# Redesigning a minibinder against an HD/PDEase domain-containing protein

The target was an HD/PDEase domain-containing protein from Dikarya.

Target sequence: MCPTPPAQLPSPTTTTSPTQASKSHVPCTPISTAAFEHAAALLAPAILNHSMRVYLYASALATHTSSIYSSNSAQHDLLFTACLFHDLGTCSAHDSGTQRFEVEGANAAVEFLRRYDAVSEAERHAVWTAIACHTSPHIAEGIGELARLVRVGVVVDFGRGEGVAGREVLEGLREGLEREFGREGIEKVLGDAVVRQAAARPEKAPMVSWPGVLYRAWREEPEWEGVNKMF

Starting binder: SRSRRRIERIRRRLEGMGPRERRRYLRRQFRSALRELREAMRSLSAAKREGDEERVDEMYRRVFDLVFDIFEIYSMQQEERARS

Predicted structure:
């Protein structure tokens, strides 16, 4: 069960330790508690921080738009799980998989959620879709509400997402979220993880994909005209 | 950043074009972004060899912005093809 915080814990009025701050934002449910523990055991600190910021952006957007992923506790667990697992495919535990990191993370989330009888097949598929699509612009925004929430959280955390409804609310959160969950060189940490996996298993970086573009640019590519021919 | 302004500039410019012009313009923008990404990767490699940690961090952020741009432009290209 979710542990009760000590009654005497002071409210933070200044920067708190990353571990304490992270736990205070985890929904007090069996699914979200276990999802956080799983992600925290596998993700590099910068990626865990990024995933928590994505969750908090997505949660704020869900609240702003009166989404079921904010107002219903069981649906909120799915949002938390999707956000915490969305980059899980980049960790070393998933190096042996043959799929791009978005799919490996999506598969890991479905495997995790199968342990909970109350989570339906349709709900597991919604989580899979949100994670698998999170680097695919326009597809992620249009394929389902959960996918849209995760996608928007991701792009806002990288300083993008112009024109998104509610972006002003999310942008107002940035300073506090980045203070509580430091960026810790996330672009380097995440980029290096993706390239390392693709260098060992190029099938994880298919030609027309986010990891494919990054990996091929890193390698100084095959000829630029070859890339053009594939588009 | 410069990358965010690039996408807004592209969208604004497309409003004044016919379909053939839009496809040609998007193709040019895609090639330009790919070229910039290659240059950024070379700069990243040079910064790593020189031990310039601040520039390494800057170049990683630049690379991420360019990869985001490339996929935004690619999505615009796919939308344009669907119109024809």
């Amino acid at each position: 069960m979710c542990p009760t915080p000590p009654a005497q814990l002071p409210s933070p009025t200044t920067t708190t330790s990353p571990t304490q701050a992270s736990k205070s934002h985890v929904p007090c449910t069996p699914i979200s508690t276990a999802a956080f523990e799983h992600a925290a055991a596998l993700l590099a600190p910068a990626i865990l921080n990024h995933s928590m910021r994505v969750y908090l952006y997505a949660s704020a957007l869900a609240t702003h738009t009166s989404s079921i992923y904010s107002s219903n506790s069981a649906q909120h667990d799915l949002l938390f799980t999707a956000c915490l697992f969305h980059d899980l495919g980049t960790c070393s535990a998933h190096d042996s998989g043959t799929q791009r990191f978005e799919v490996e993370g999506a598969n890991a989330a479905v495997e995790f959620l199968r342990r909970y009888d109350a989570v339906s097949e349709a709900e597991r598929h919604a989580v899979w879709t949100a994670i698998a699509c999170h680097t695919s612009p326009h597809i992620a925004e249009g394929i389902g509400e959960l996918a849209r929430l995760v996608r928007v959280g991701v792009v806002v955390d990288f300083g993008r997402g112009e024109g998104v409804a509610g972006r002003e609310v999310l942008e107002g959160l940035r300073e506090g979220l980045e203070r509580e969950f430091g960026r810790e060189g996330i672009e380097k940490v995440l980029g290096d993880a993706v390239v390392r996996q693709a260098a060992a298993r190029p099938e994880k970086a298919p030609m027309v994909s986010w990891p494919g573009v990054l990996y091929r640019a890193w390698r100084e590519e095959p000829e630029w005209e070859g890339v053009n021919k594939m588009f | 950043s410069r990358s965010r302004r690039r996408i807004e500039r592209i969208r604004r410019r497309l409003e004044g074009m016919g379909p053939r012009e839009r496809r040609r313009y998007l193709r040019r923008q895609f090639r330009s972004a790919l070229r910039e990404l290659r240059e950024a990767m070379r700069s990243l490699s040079a910064a790593k060899r020189e031990g310039d940690e601040e520039r390494v961090d800057e170049m990683y952020r630049r690379v991420f912005d360019l990869v985001f741009d490339i996929f935004e432009i690619y999505s615009m290209q796919q939308e344009e093809r669907a119109r024809s």

Every structure and outcome here was computed, and none was confirmed by experiment.

## R4I and F71Y

In the starting binder, the first template, loop residue Arg4 hydrogen-bonded to the backbone of target Gly159, while Phe71 on helix 3 lay against target Pro137, Ser209, Trp210 and Val213. If tested, R4I with F71Y was expected to come out level with the template, which stayed unchanged. Ile4 traded the hydrogen bond for wider packing along the target loop, and Tyr71 kept most of the old ring's partners.

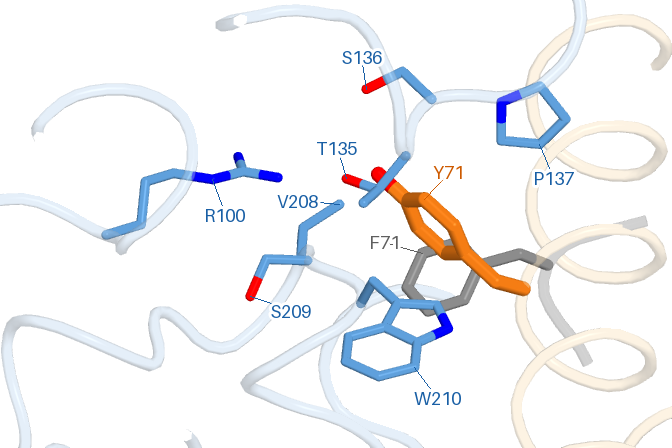
F71Y near target Pro137, Ser209 and Trp210, with the old side chain gray, the new one orange and target residues blue. The close-ups each come from a single predicted structure, whose polar contacts are dashed; only those that persist from model to model count as bonds in the text.

## F68V and R81S

On helix 3, Phe68 rested against target Phe158 and Arg160, and Arg81 hydrogen-bonded to the backbone of target Phe231. The variant was predicted to bind far less avidly than the template and was dropped. It could not be placed reliably on the target. Valine may have been too small to replace the ring, though either substitution could have been responsible.

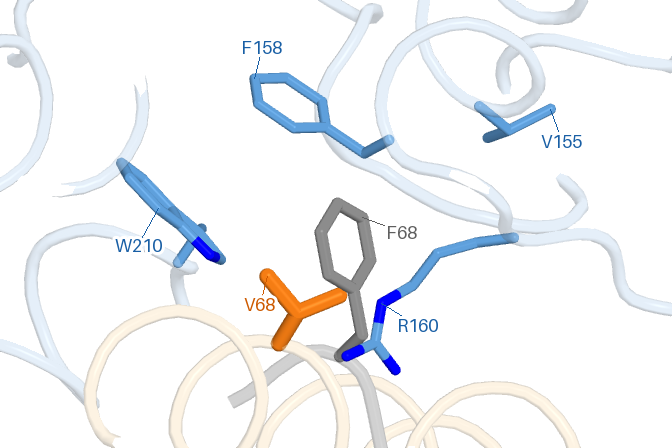
F68V beside target Phe158, Arg160 and Trp210.

## S45R and M76H

Neither Ser45 on helix 2 nor Met76 on helix 3 touched the target consistently. With both substitutions, predicted engagement was enhanced, and this variant became the template. Arg45 formed a hydrogen bond to the backbone of target Trp218 and a salt bridge with target Glu220, while His76 found no lasting partner. Arginine's reach and charge offered the likelier explanation, although it was not tested alone.

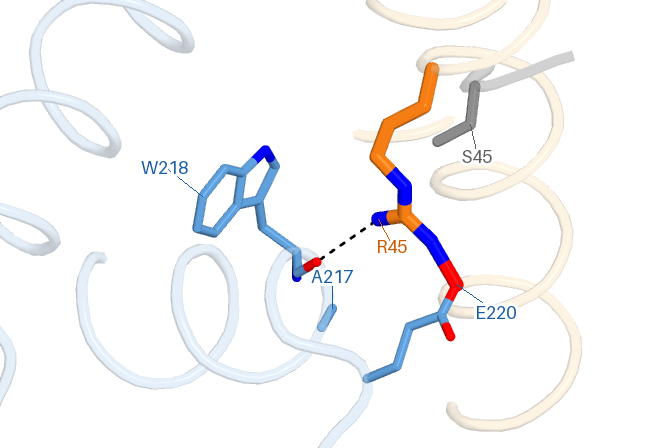
S45R beside target Ala217, Trp218 and Glu220.

## R61G

Arg61 on helix 3 leaned on target Glu187. With glycine there, the modelled interface bound about the same, and the template was kept. Gly61 only grazed that glutamate, suggesting that the long side chain had contributed little.

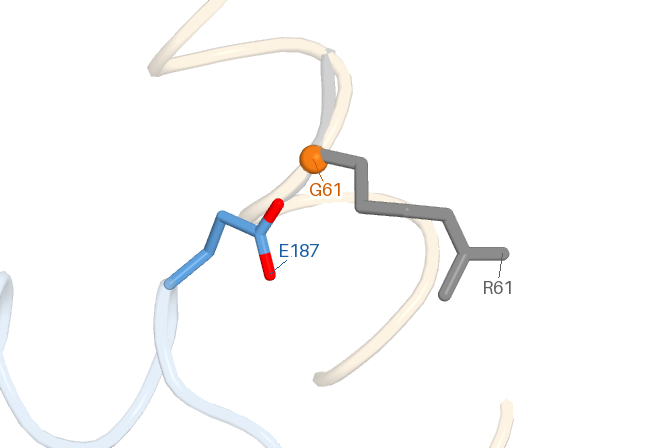
R61G beside target Glu187.

## S75A

Ser75 on helix 3 only brushed target Pro137 and His138. S75A appeared beneficial to predicted binding and was carried forward. Ala75 settled against both residues, and binder Arg81 regained a hydrogen bond to the backbone of target Phe231. A methyl group probably suited the proline and histidine rings better than a hydroxyl, which is costly to withdraw from water.

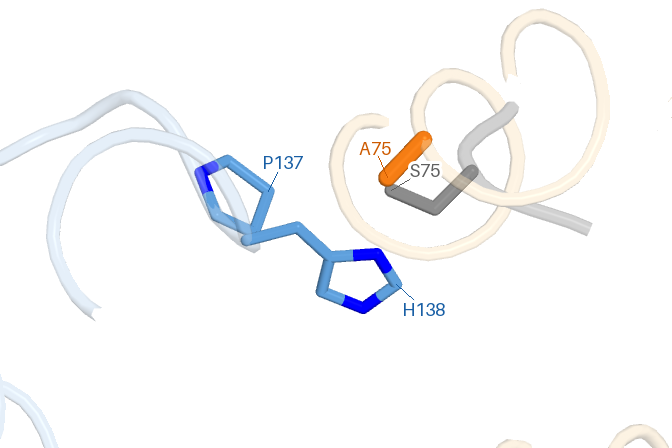
S75A beside target Pro137 and His138.

## D57E and A75D

On helix 3, Asp57 had no regular partner, while Ala75 sat against target Pro137 and His138. The pair of substitutions was expected to fall behind the template in a test and was discarded. Glu57 scarcely reached target Gly185, Asp75 lost the proline contact, and binder Glu72 lost its hydrogen bond to target His138. A carboxylate was plausibly a poor fit where alanine had nestled.

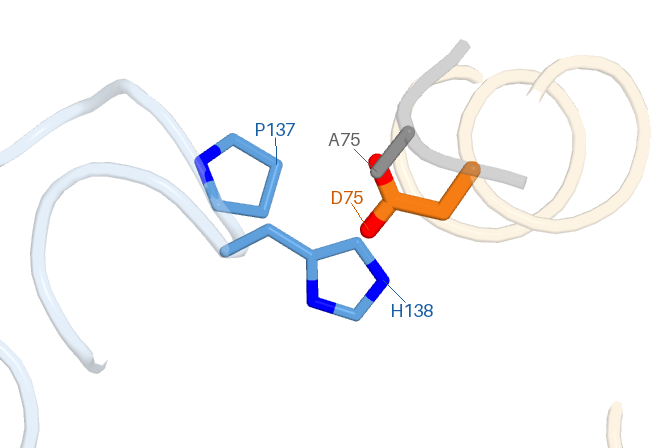
A75D beside target Pro137 and His138.

## R45E and F68V

Binder Arg45 bonded to the target's Trp218 backbone and Glu220, while binder Phe68 contacted target Phe158 and Arg160. This variant was predicted to bind far less avidly, so the template stood. No dependable binding arrangement emerged. Glu45 may have repelled target Glu220, but F68V had now featured in two large losses, making the missing ring a shared suspect.

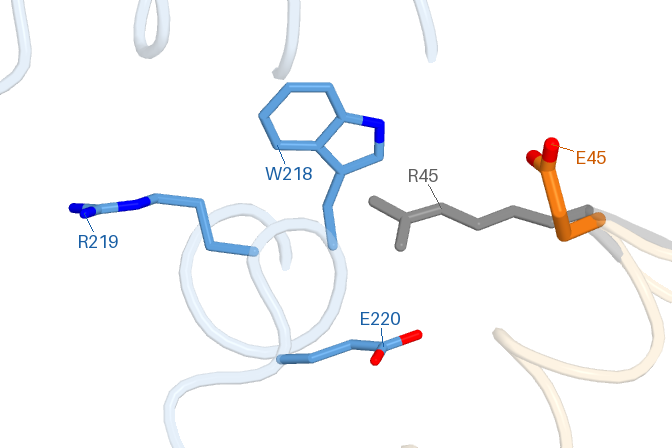
R45E, laid onto the template's pose, near target Trp218, Arg219 and Glu220.

## D65N and E72T

On helix 3, Asp65 formed a salt bridge with target Arg160, and Glu72 hydrogen-bonded to target His138. When the binder took on both substitutions, its computed engagement was severely impaired, and neither was kept. Asn65 still hydrogen-bonded to the arginine but could not pair charges with it, and Thr72 lost the histidine, only skimming target Pro137. At least one of these acids probably mattered greatly.

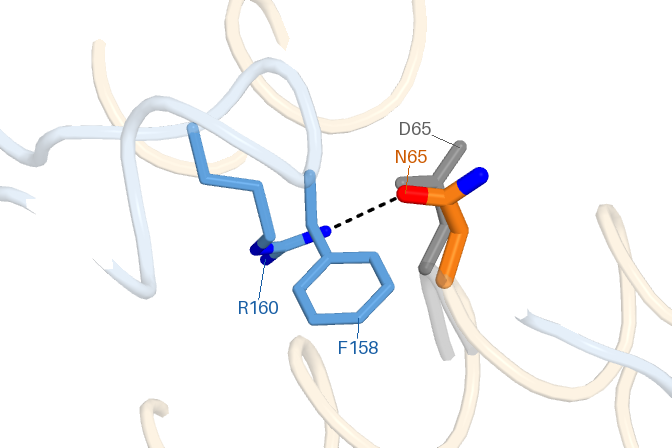
D65N beside target Phe158 and Arg160.

## L34Q and R61K

Leu34 on helix 2 touched target Trp224, and Arg61 on helix 3 touched target Glu187. The variant's modelled interface bound better, making it the new template. Lys61 kept the glutamate contact, while Gln34 made only glancing contact with target Glu223 and Trp224. These contacts did not explain the gain.

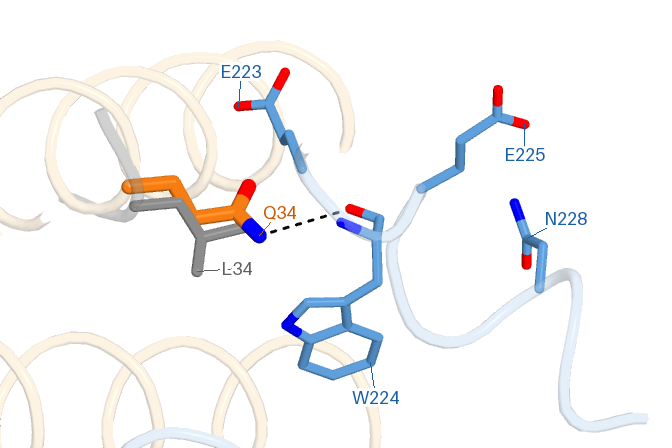
L34Q near target Glu223 and Trp224.

## F64N and F71M

On helix 3, Phe64 lay among target Phe158, Glu187, Leu190, Gly191 and Trp210, and Phe71 met target Pro137, Val208 and Ser209. Together the substitutions appeared beneficial to predicted binding, and both were adopted. Asn64 retained only target Phe158 and Glu187. Met71 exchanged target Val208 for Trp210, and binder Tyr74 picked up target Val213. Flexible methionine may have helped the helix settle, but neither substitution could be credited separately.

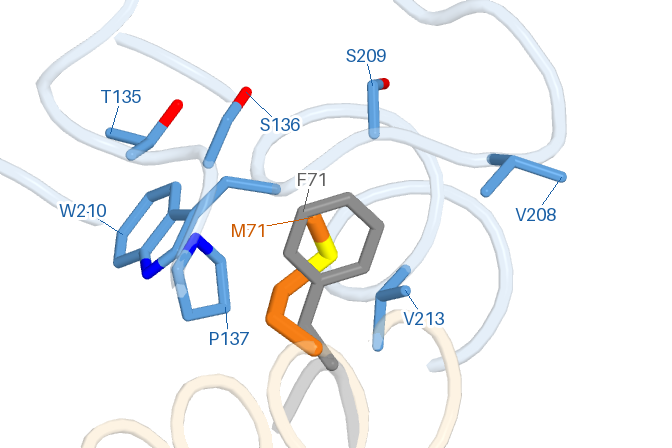
F71M among target Pro137, Ser209, Trp210 and Val213.

## R5H and L37V

Arg5 on helix 1 had no persistent target contact, and Leu37 on helix 2 rested on target Ala217. If tested, this variant was expected to tie with the template, which was retained. His5 also lacked a partner, and Val37 still reached the alanine, so a smaller hydrophobic side chain seemed sufficient.

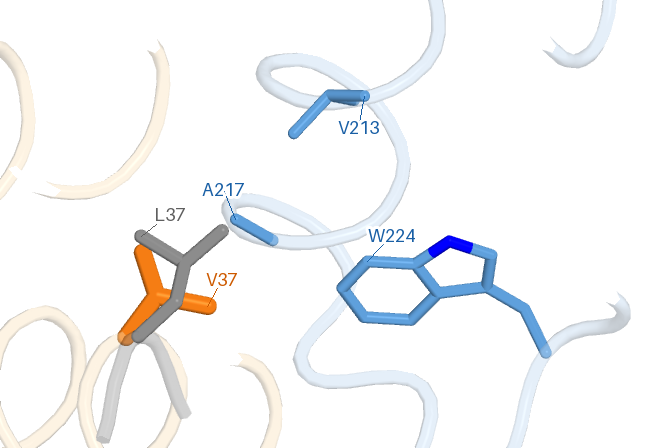
L37V near target Val213, Ala217 and Trp224.

## E8Q and E79D

Glu8 on helix 1 lay against target Glu162, and Glu79 on helix 3 hydrogen-bonded to target His138. The variant was predicted to bind about as well as the template and was not adopted. Gln8 kept its contact and Asp79 kept the hydrogen bond, which may explain why these conservative changes were tolerated.

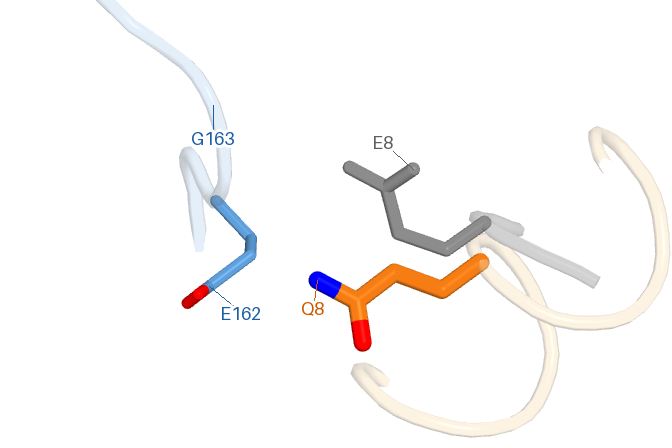
E8Q beside target Glu162 and Gly163.

## K61R and E72P

Binder Lys61 touched target Glu187, while binder Glu72 contacted target Pro137, hydrogen-bonded to His138 and formed a salt bridge with Arg151. With these substitutions, predicted engagement was impaired, and the template stayed. Arg61 held the glutamate contact, but Pro72 kept only target Pro137, and binder Asp65 lost its salt bridge to target Arg160. Proline was the likelier cause, since it removed polar interactions and can distort a helix.

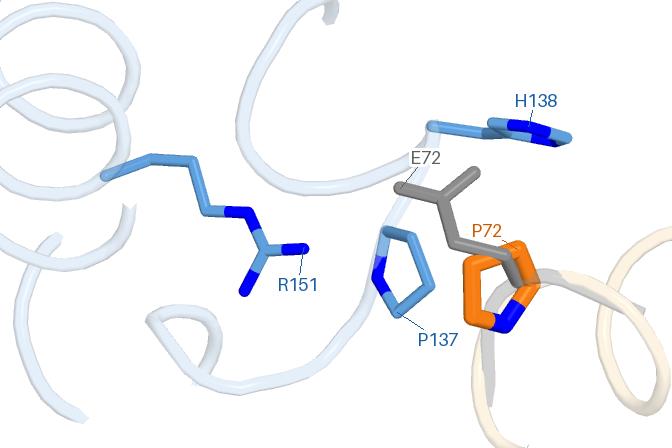
E72P beside target Pro137, His138 and Arg151.

## N64Q

Binder Asn64 sat against target Phe158 and Glu187. For N64Q, the computed interface bound much as before, so asparagine remained. The longer Gln64 also reached target Trp210, but binder Glu72 lost its salt bridge to target Arg151, perhaps offsetting that gain.

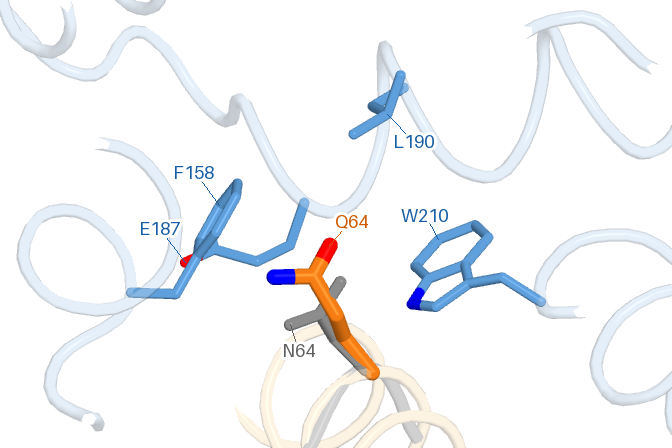
N64Q among target Phe158, Glu187 and Trp210.

## R5G and N64L

Binder Arg5 still lacked a stable partner, and binder Asn64 contacted target Phe158 and Glu187. The substitutions appeared inconsequential for predicted binding and were left out. Gly5 grazed target Glu162, while Leu64 met target Glu187, Trp210 and Leu214. With polar and hydrophobic residues faring alike, position 64 seemed permissive.

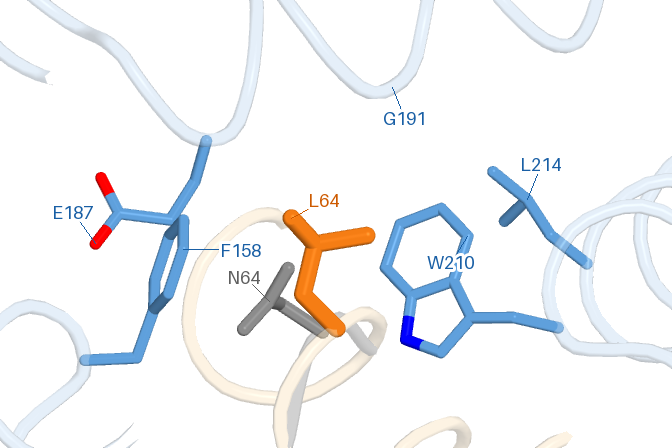
N64L among target Glu187, Trp210 and Leu214.

## R4Q and R5E

Near the binder's N terminus, Arg4 made only faint contact with target Gly159, and Arg5 had no fixed partner. In a test, the variant was expected to finish level with the template, which was kept. Gln4 lay against target Glu162 and Glu5 stayed unengaged, suggesting that positive charge here mattered little.

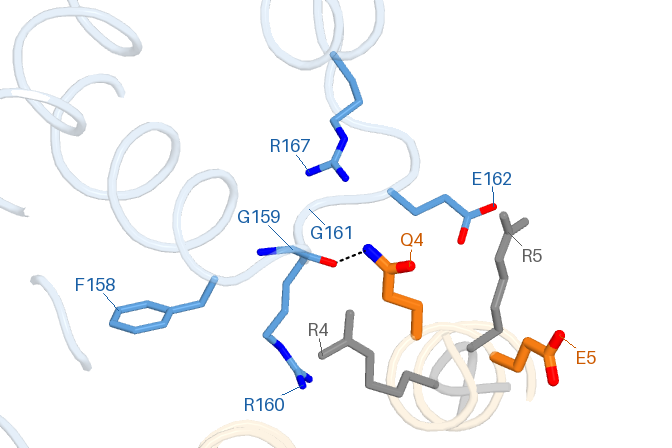
R4Q and R5E near target Gly159, Arg160 and Glu162.

## R45K

Arg45 on helix 2 hydrogen-bonded to the backbone of target Trp218. The R45K variant was predicted to bind about as well as the template, so arginine stayed. Lys45 preserved that bond and formed a salt bridge with target Glu220. Either long, positive side chain apparently served.

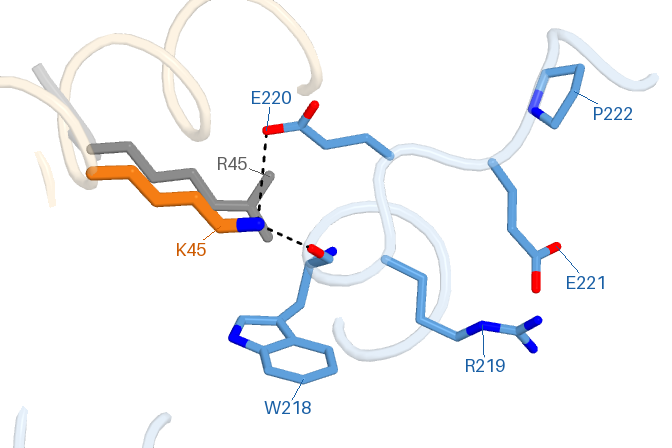
R45K beside target Trp218 and Glu220.

## The best design and what the predictions favored

The best design carried L34Q, S45R, R61K, F64N, F71M, S75A and M76H. It had a confidently modelled interface and was predicted to bind far better than the starting binder.

Final sequence: SRSRRRIERIRRRLEGMGPRERRRYLRRQFRSAQRELREAMRSLRAAKREGDEERVDEMYKRVNDLVFDIMEIYAHQQEERARS

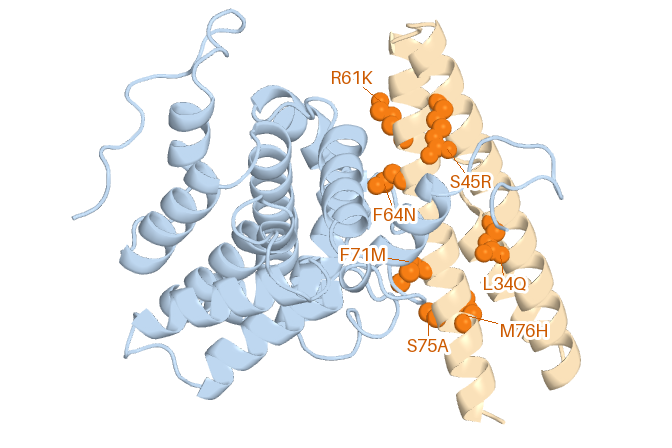
The final complex, with the target pale blue, the binder pale orange and side chains that differ from the start as orange spheres.

Binder helix 3 carried most of the interface. Val67, Ile70, Met71 and Tyr74 covered the hydrophobic patch around target Trp210 and Val213, and Tyr60 hydrogen-bonded to target Asp192, though of these only position 71 was varied. The predictions favored keeping aromatic Phe68 against target Phe158 and Arg160, acidic Asp65 beside target Arg160, and Glu72 facing target His138 and Arg151. Each of those preferences was inferred from paired substitutions.

The cleanest predicted preference was for small, nonpolar alanine over serine at binder position 75. On helix 2, the models favored arginine or lysine at position 45, within reach of target Trp218 and Glu220. Binder positions 4, 5, 61 and 64 accepted varied chemistry.

The predictions argued against valine at binder position 68, acids at 45 or 75, proline at 72, and removing the charges at 65 and 72 together. Overall, they favored an unbroken helix with a hydrophobic face, bordered by charges that complemented the target's.